# Substitutions in a minibinder against ribosome maturation factor RimM

Target, RimM: MENLINIGTIIGTHHLLGSVKMNSIFAETELIIGERVLLEKEDKRKLLTIKNIKRLNDKKLIVDFEEIGNIDQAKELNGFQMKIRRDLLPEKNEDEFYIKDLLGVEVFSDNEKIGEITDVMETAAHDILIIEDIVSKKEIMVPLVDEFVKKIDFKNNRIEVELIEGMRE

Starting binder: DEEEEEEEEDILDEFDELLDEAIEFLAFLKREGADPEDVREFYKFFMRLMKLLRRGRFNESLLEEFEERLEEYRRRRLRR

Here is the predicted structure of the unmutated complex.
Amino acid sequence: MENLINIGTIIGTHHLLGSVKMNSIFAETELIIGERVLLEKEDKRKLLTIKNIKRLNDKKLIVDFEEIGNIDQAKELNGFQMKIRRDLLPEKNEDEFYIKDLLGVEVFSDNEKIGEITDVMETAAHDILIIEDIVSKKEIMVPLVDEFVKKIDFKNNRIEVELIEGMRE
Amino acid sequence: DEEEEEEEEDILDEFDELLDEAIEFLAFLKREGADPEDVREFYKFFMRLMKLLRRGRFNESLLEEFEERLEEYRRRRLRR
Repeated sequence: MENLINIGTIIGTHHLLGSVKMNSIFAETELIIGERVLLEKEDKRKLLTIKNIKRLNDKKLIVDFEEIGNIDQAKELNGFQMKIRRDLLPEKNEDEFYIKDLLGVEVFSDNEKIGEITDVMETAAHDILIIEDIVSKKEIMVPLVDEFVKKIDFKNNRIEVELIEGMRE
Repeated sequence: DEEEEEEEEDILDEFDELLDEAIEFLAFLKREGADPEDVREFYKFFMRLMKLLRRGRFNESLLEEFEERLEEYRRRRLRR
């Protein structure tokens, strides 16, 4: 399978009929119901079919597989990462992959460089850009949302943000 | 061990919701063209919340404190 995306890790079982609990912030769960997915742990691989998915909270999913019918079978899946084909998803899901590549990207406001990204704080709902201000050397924290982040240009190593007076000083 | 870990995740989920609300309020202040001094004051609160989350230093007492402060900022906006 080419171009796979890791959408989470199985962390335990759920009930006696073979459901599993998975750590995942993956939002497009309805798009993969009925699809084959790759489960991978080190050198072990399993190809299973999603029967159903329910979201337990922002960070956890409950997953049923066609091939898994009891708790003993489900226990064998603990620790496996679930990977899906990228082409099952809309193109915007590439942004999740790019978040981890933001480190060191230069940040601009009003065509003026204000710093570079030193860290990205990932949360269940939003990611936060951590920027070292080039002048003050203090940290600026900018939510990665359209209101504040206007353009991400990886080709030019550049992110354009729109800040309000008060966020830099 | 397992109970402590579960309790920490519940509190973290509540802090994530608080963070979402704080981000929405910051965006609201931007769209409304809020006075820069009001933005600076709220942004300092936002930064303190973020720093606590980065350090993993969260508990119920801190959650209640930050929830009350966020609501206070919201109330000041509504009293206008």

The effect of each substitution was judged from a predicted complex, so structures and outcomes alike were computed rather than measured.

## The surfaces around target His126 and Met141

Asp20Leu, in binder helix 1, was predicted to be harmless. The aspartate had hydrogen-bonded to target His126, whereas leucine rested against neighbouring Ala125. The new nonpolar contact may have offset the lost bond, and the starting design remained the incumbent.

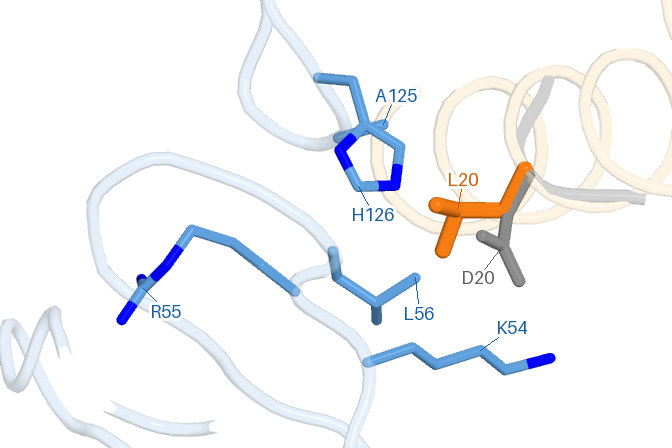
Asp20Leu near target Ala125 and His126, with the old side chain gray, the new one orange and target residues blue. These views use one predicted model apiece and draw its polar contacts as dashes; only those that persist from model to model count as bonds in the text.

Ile11Leu with Met50Val came out ahead in the prediction. Position 11, in helix 1, had no lasting target contact before or after. In helix 2, valine touched target Met121, Ile128 and Met141, as methionine had, while binder Lys51 gained Met141 and Arg54 moved from Met141 to Ile130. A shorter side chain may have let its neighbours settle better, although neither substitution was tested alone. Both passed into the new incumbent.

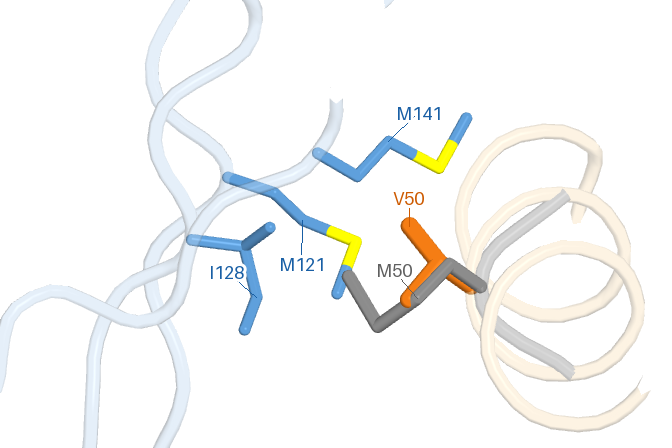
Met50Val beside target Met121, Ile128 and Met141.

Combining Ile23Phe with Val50Thr gave a large predicted loss, and both were discarded. In helix 1, phenylalanine kept the isoleucine's contacts with target His126, Ile128 and Pro143 but lost Val145. Threonine retained the valine's partners while bringing a hydroxyl into their nonpolar patch. Aromatic bulk, misplaced polarity or both could have been responsible.

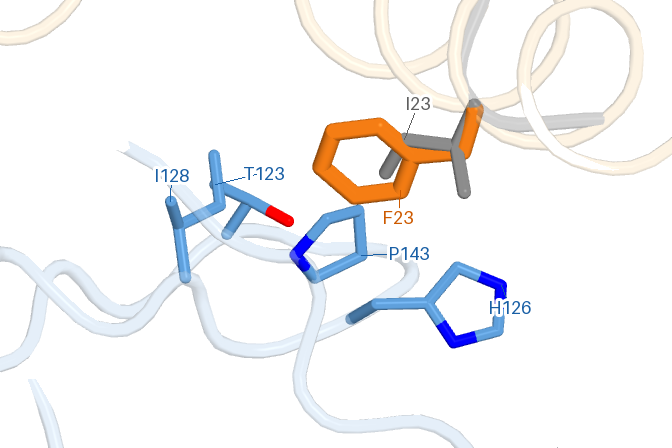
Ile23Phe among target Thr123, His126, Ile128 and Pro143.

## The Glu165 rim and the patch around target Pro143

Pro36Gly, in helix 2, left the prediction essentially unchanged and was not kept. Proline had leaned on target Glu165, while glycine only grazed Glu165 and Gly166. The ring's contact with this loop apparently contributed little.

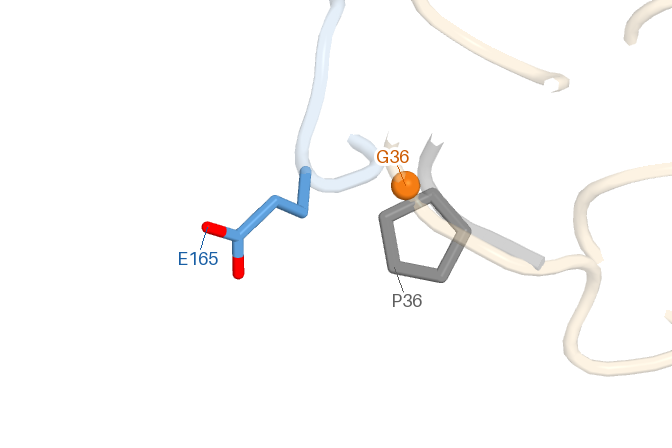
Pro36Gly next to target Glu165.

The Ile23Gln variant was expected to be a weaker binder than the incumbent, which was retained. Glutamine still reached target His126, Ile128 and Pro143, but no longer Val145. Burying an amide without a hydrogen-bond partner is costly, so this single substitution suggested that the largely nonpolar site preferred a hydrocarbon side chain.

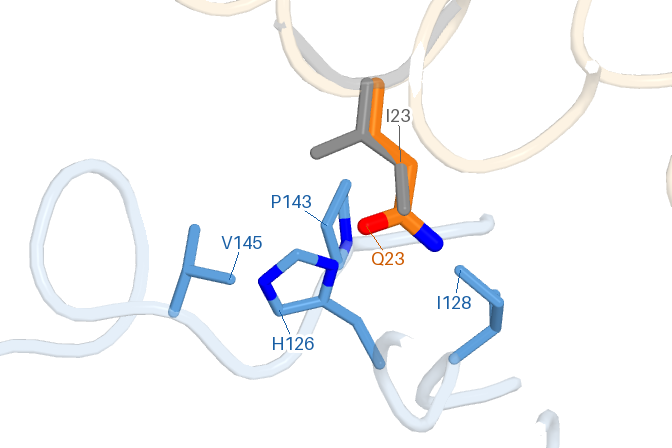
Ile23Gln with target His126, Ile128, Pro143 and Val145.

Phe46Leu was predicted to be harmful and was set aside. From helix 2, the phenylalanine ring had covered target Ile128, Met141 and Pro143, whereas leucine made no persistent contact. Leucine is also hydrophobic, but it probably lacked the reach and breadth for this patch. New hydrogen bonds from binder Asp20 to target Thr123 and the Ala125 backbone did not make up the difference.

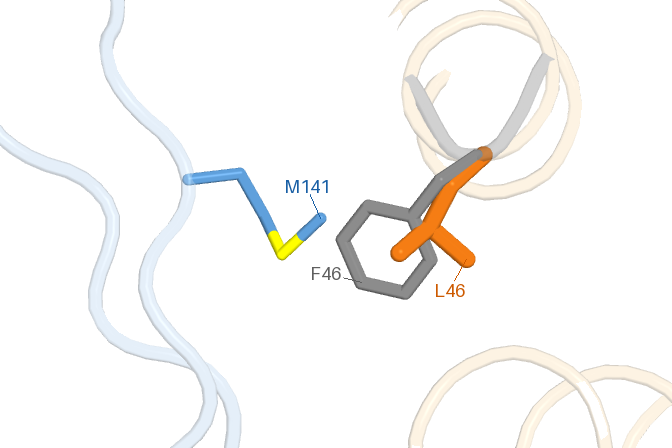
Phe46Leu near target Met141.

Glu24Asp with Arg40Gly came out level with the incumbent, and neither was adopted. In helix 1, Asp24 hydrogen-bonded to target His126, where glutamate had lacked a regular partner. In helix 2, glycine gave up the arginine's contact with target Gly166 and its salt bridge to Glu169, merely brushing Glu165. Either these interactions mattered little or the gains and losses cancelled.

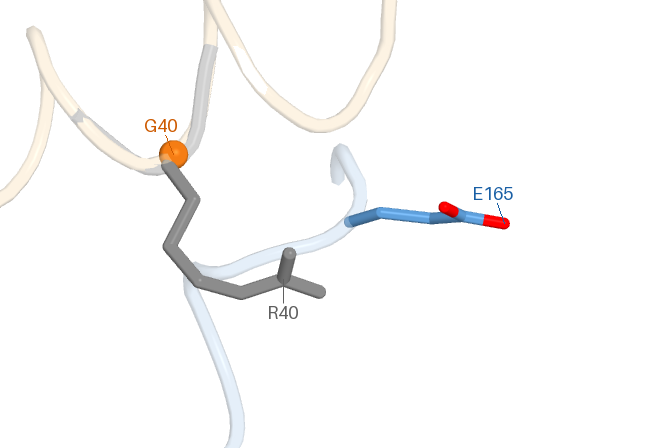
Arg40Gly beside target Glu165.

## Target Phe148 and the loop from Ile164 to Glu169

The predicted effect of Leu26Gln, in helix 1, was negative, so leucine stayed. It had lain against target Pro143, Phe148 and Met167, of which glutamine kept only Phe148. Binder Lys30 also lost its salt bridge to target Glu147. That bridge and the Met167 contact had disappeared in the preceding variant without net penalty, making a polar group on a hydrophobic surface, and its withdrawal from Pro143, the likelier cause.

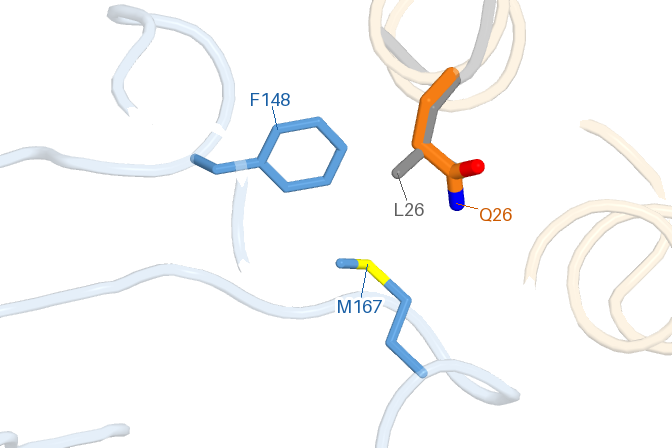
Leu26Gln with target Phe148 and Met167.

Pro36Ala was predicted to be harmless but did not displace the incumbent. Alanine touched target Glu165 just as proline had. Together with the glycine variant, this suggested that the site did not depend on proline's rigid backbone.

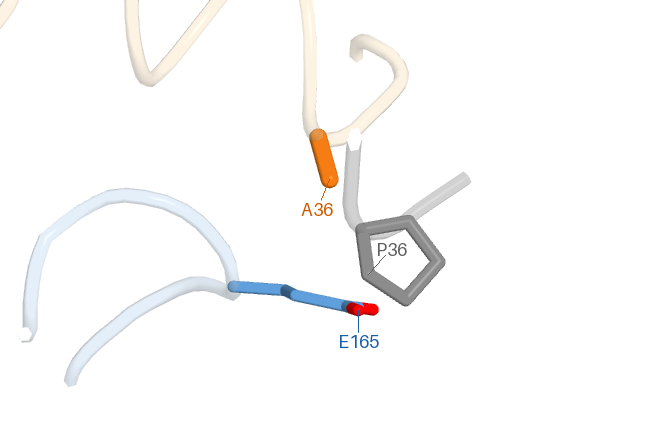
Pro36Ala against target Glu165.

Arg40Gln produced neither a predicted gain nor a loss, and arginine was retained. Glutamine stayed against target Gly166 but, being uncharged, could not preserve the salt bridge to Glu169. That ion pair therefore appeared dispensable, as is common where water competes for charged groups.

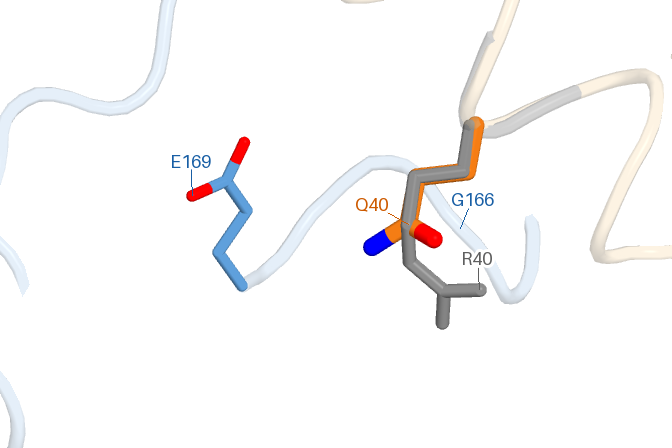
Arg40Gln near target Gly166 and Glu169.

For Ala27Met with Arg40Asn, the predicted effect was neutral. In helix 1, methionine added target Phe148 to the alanine's contact with Glu147. Asparagine replaced the arginine's salt bridge with hydrogen bonds to target Glu169 and the Gly166 backbone. Additional contacts thus did not guarantee an advantage, and the pair was not carried forward.

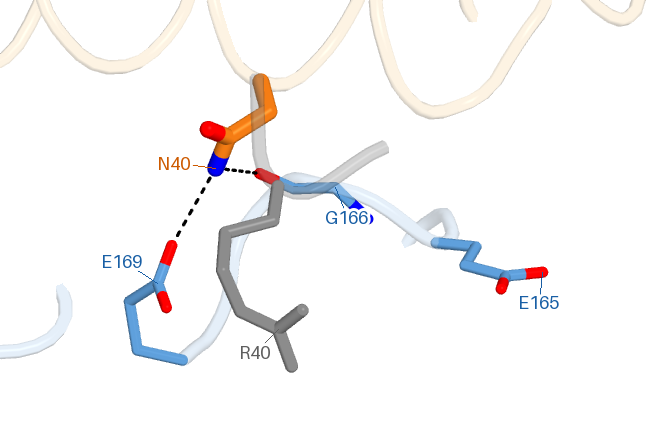
Arg40Asn with target Glu165, Gly166 and Glu169.

## The hydrophobic centre and its borders

Ile23Tyr with Pro36Asp came out far behind in the prediction and was dropped. Tyrosine touched target His126, Pro143 and Val145 but lost the isoleucine's contact with Ile128. Aspartate, unlike proline, placed a negative charge beside target Glu165. A poorly fitting ring would agree with the phenylalanine variant, but charge repulsion was also plausible, and the two could not be separated.

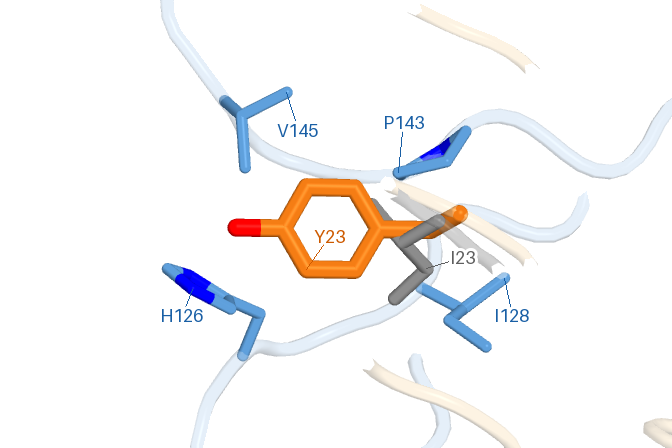
Ile23Tyr among target His126, Ile128, Pro143 and Val145.

Tyr43Glu with Phe46Leu, both in helix 2, was predicted to be very harmful and was rejected. Tyrosine had hydrogen-bonded to the backbone of target Met141 and rested on Met167, whereas glutamate touched only Ile164. Leu46 abandoned the phenylalanine's patch and scarcely reached target Phe148. The binder shifted, and its Lys30 lost a hydrogen bond to the target Glu147 backbone. Because the loss exceeded that from Phe46Leu alone, replacing the tyrosine probably added damage of its own.

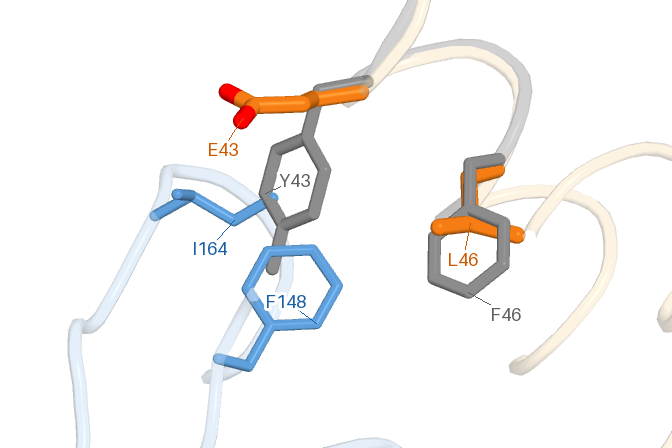
Tyr43Glu and Phe46Leu near target Phe148 and Ile164.

Glu24Asp alone made no appreciable difference to the prediction, and the incumbent stood. Neither acid engaged the target consistently. The hydrogen bond to target His126, seen when this substitution accompanied Arg40Gly, did not recur and so seemed an unreliable feature.

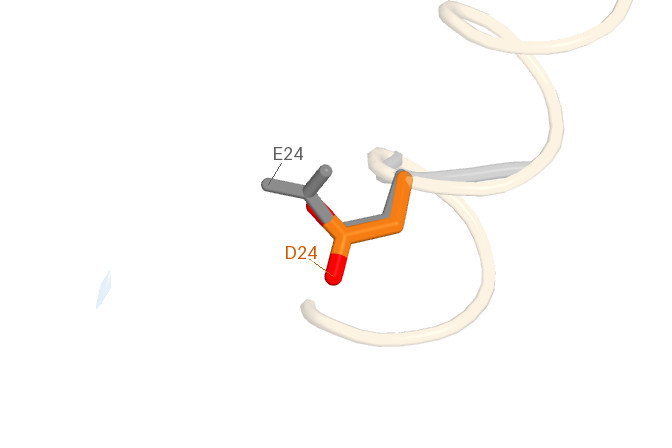
Glu24Asp, with no target residue near enough to be drawn.

Val50Pro was predicted to be harmless, though it was not adopted. Proline kept target Met121 and Met141 but lost Ile128. The binder repositioned, its Asp20 gaining hydrogen bonds to the backbone of target Ala125 and His126 while its Lys30 lost both the hydrogen bond and the salt bridge to Glu147. Proline usually disrupts a helix, and the contacts did not clearly explain its tolerance here.

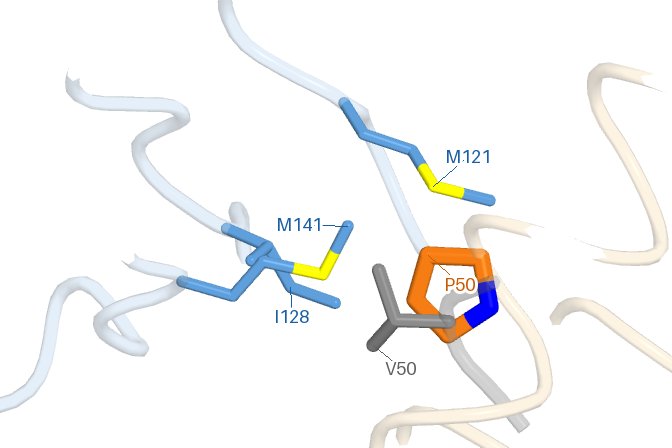
Val50Pro beside target Met121, Ile128 and Met141.

Ile23Leu with Arg40Leu roughly matched the incumbent in the prediction and did not replace it. Leu23 retained target His126, Ile128 and Pro143 but not Val145, and Leu40 kept target Gly166 without the bridge to Glu169. Since losing Val145 was tolerated here, the earlier glutamine result at position 23 more likely reflected polarity than that missing contact.

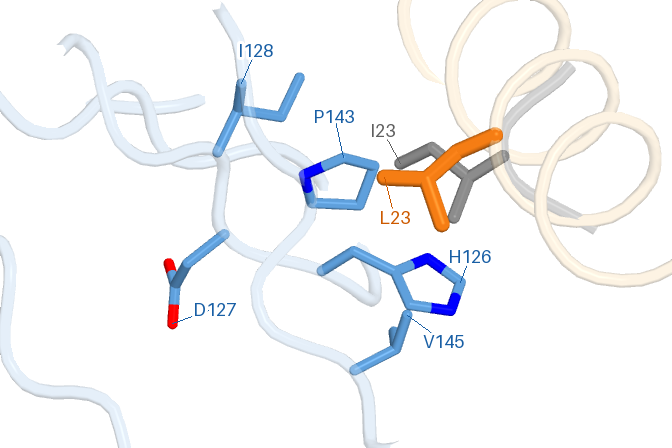
Ile23Leu with target His126, Ile128, Pro143 and Val145.

## Helix 2 along target Ile164 and Glu169

Val39Leu gave a predicted gain and became the incumbent. Valine had touched target Ile164 and Gly166, whereas leucine touched only Ile164, and the binder shifted. Binder Asp20 gained a hydrogen bond to target Thr123, Glu24 met target His126, and Tyr43 settled against target Met141. Binder Lys30 lost its salt bridge to target Glu147 but also moved clear of the like charge on target Lys150. The longer side chain may have seated the helices better, although several of these changes had also appeared in neutral variants, so the contacts offered only a partial explanation.

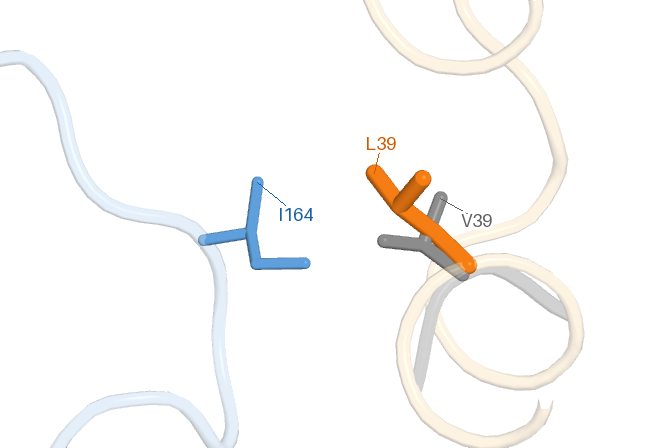
Val39Leu against target Ile164.

Lys44Arg came out even with this new incumbent and was not kept. Lysine had made no sustained target contact, while arginine formed a salt bridge to target Glu169. As at position 40, pairing with this glutamate appeared to be worth little.

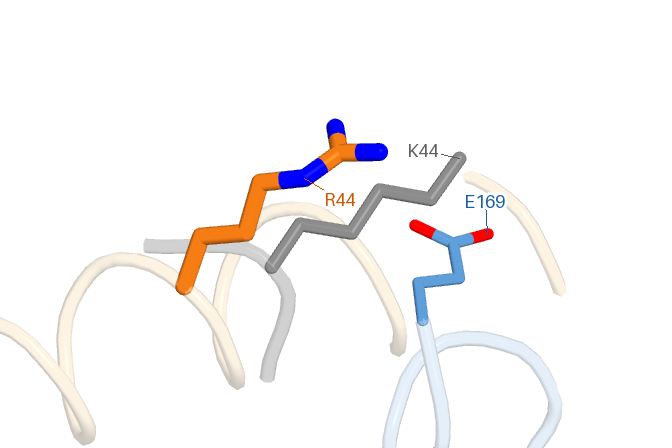
Lys44Arg near target Glu169.

## The interface as a whole

The best design carried Ile11Leu, Val39Leu and Met50Val. It was expected to be a much stronger binder than the starting design, and its interface was predicted with confidence.

Final binder: DEEEEEEEEDLLDEFDELLDEAIEFLAFLKREGADPEDLREFYKFFMRLVKLLRRGRFNESLLEEFEERLEEYRRRRLRR

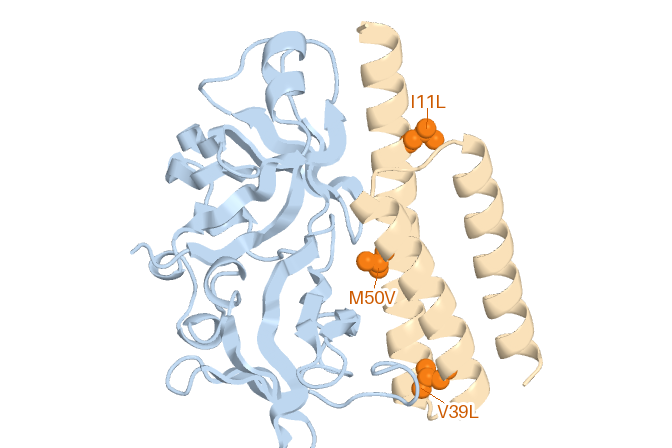
The final complex, with the target pale blue, the binder pale orange and side chains that differ from the start as orange spheres.

Against RimM, the predictions favored hydrophobic side chains of suitable size over target Ile128, Met141, Pro143 and Phe148. The clearest preferences in the binder were isoleucine or leucine at 23, leucine at 26 and phenylalanine at 46, probably joined by Tyr43 with its hydrogen bond to the target backbone. Leucine was preferred to valine at 39, facing target Ile164, and valine suited position 50, although its benefit was seen only alongside Ile11Leu.

Polar contacts surrounded this centre. Binder Asp20 hydrogen-bonded to the target's His126 loop but had been replaceable in the starting design, while binder Lys30, Arg31 and Arg54 paired with target acids and were never varied. Positions 24, 36, 40 and 44 tolerated substitutions without gain. The predictions argued against putting polar glutamine at 23 or 26 and against shrinking Phe46. Less certainly, because the evidence came from paired substitutions, they also disfavored aromatic rings at 23, acids at 36 or 43, and threonine at 50.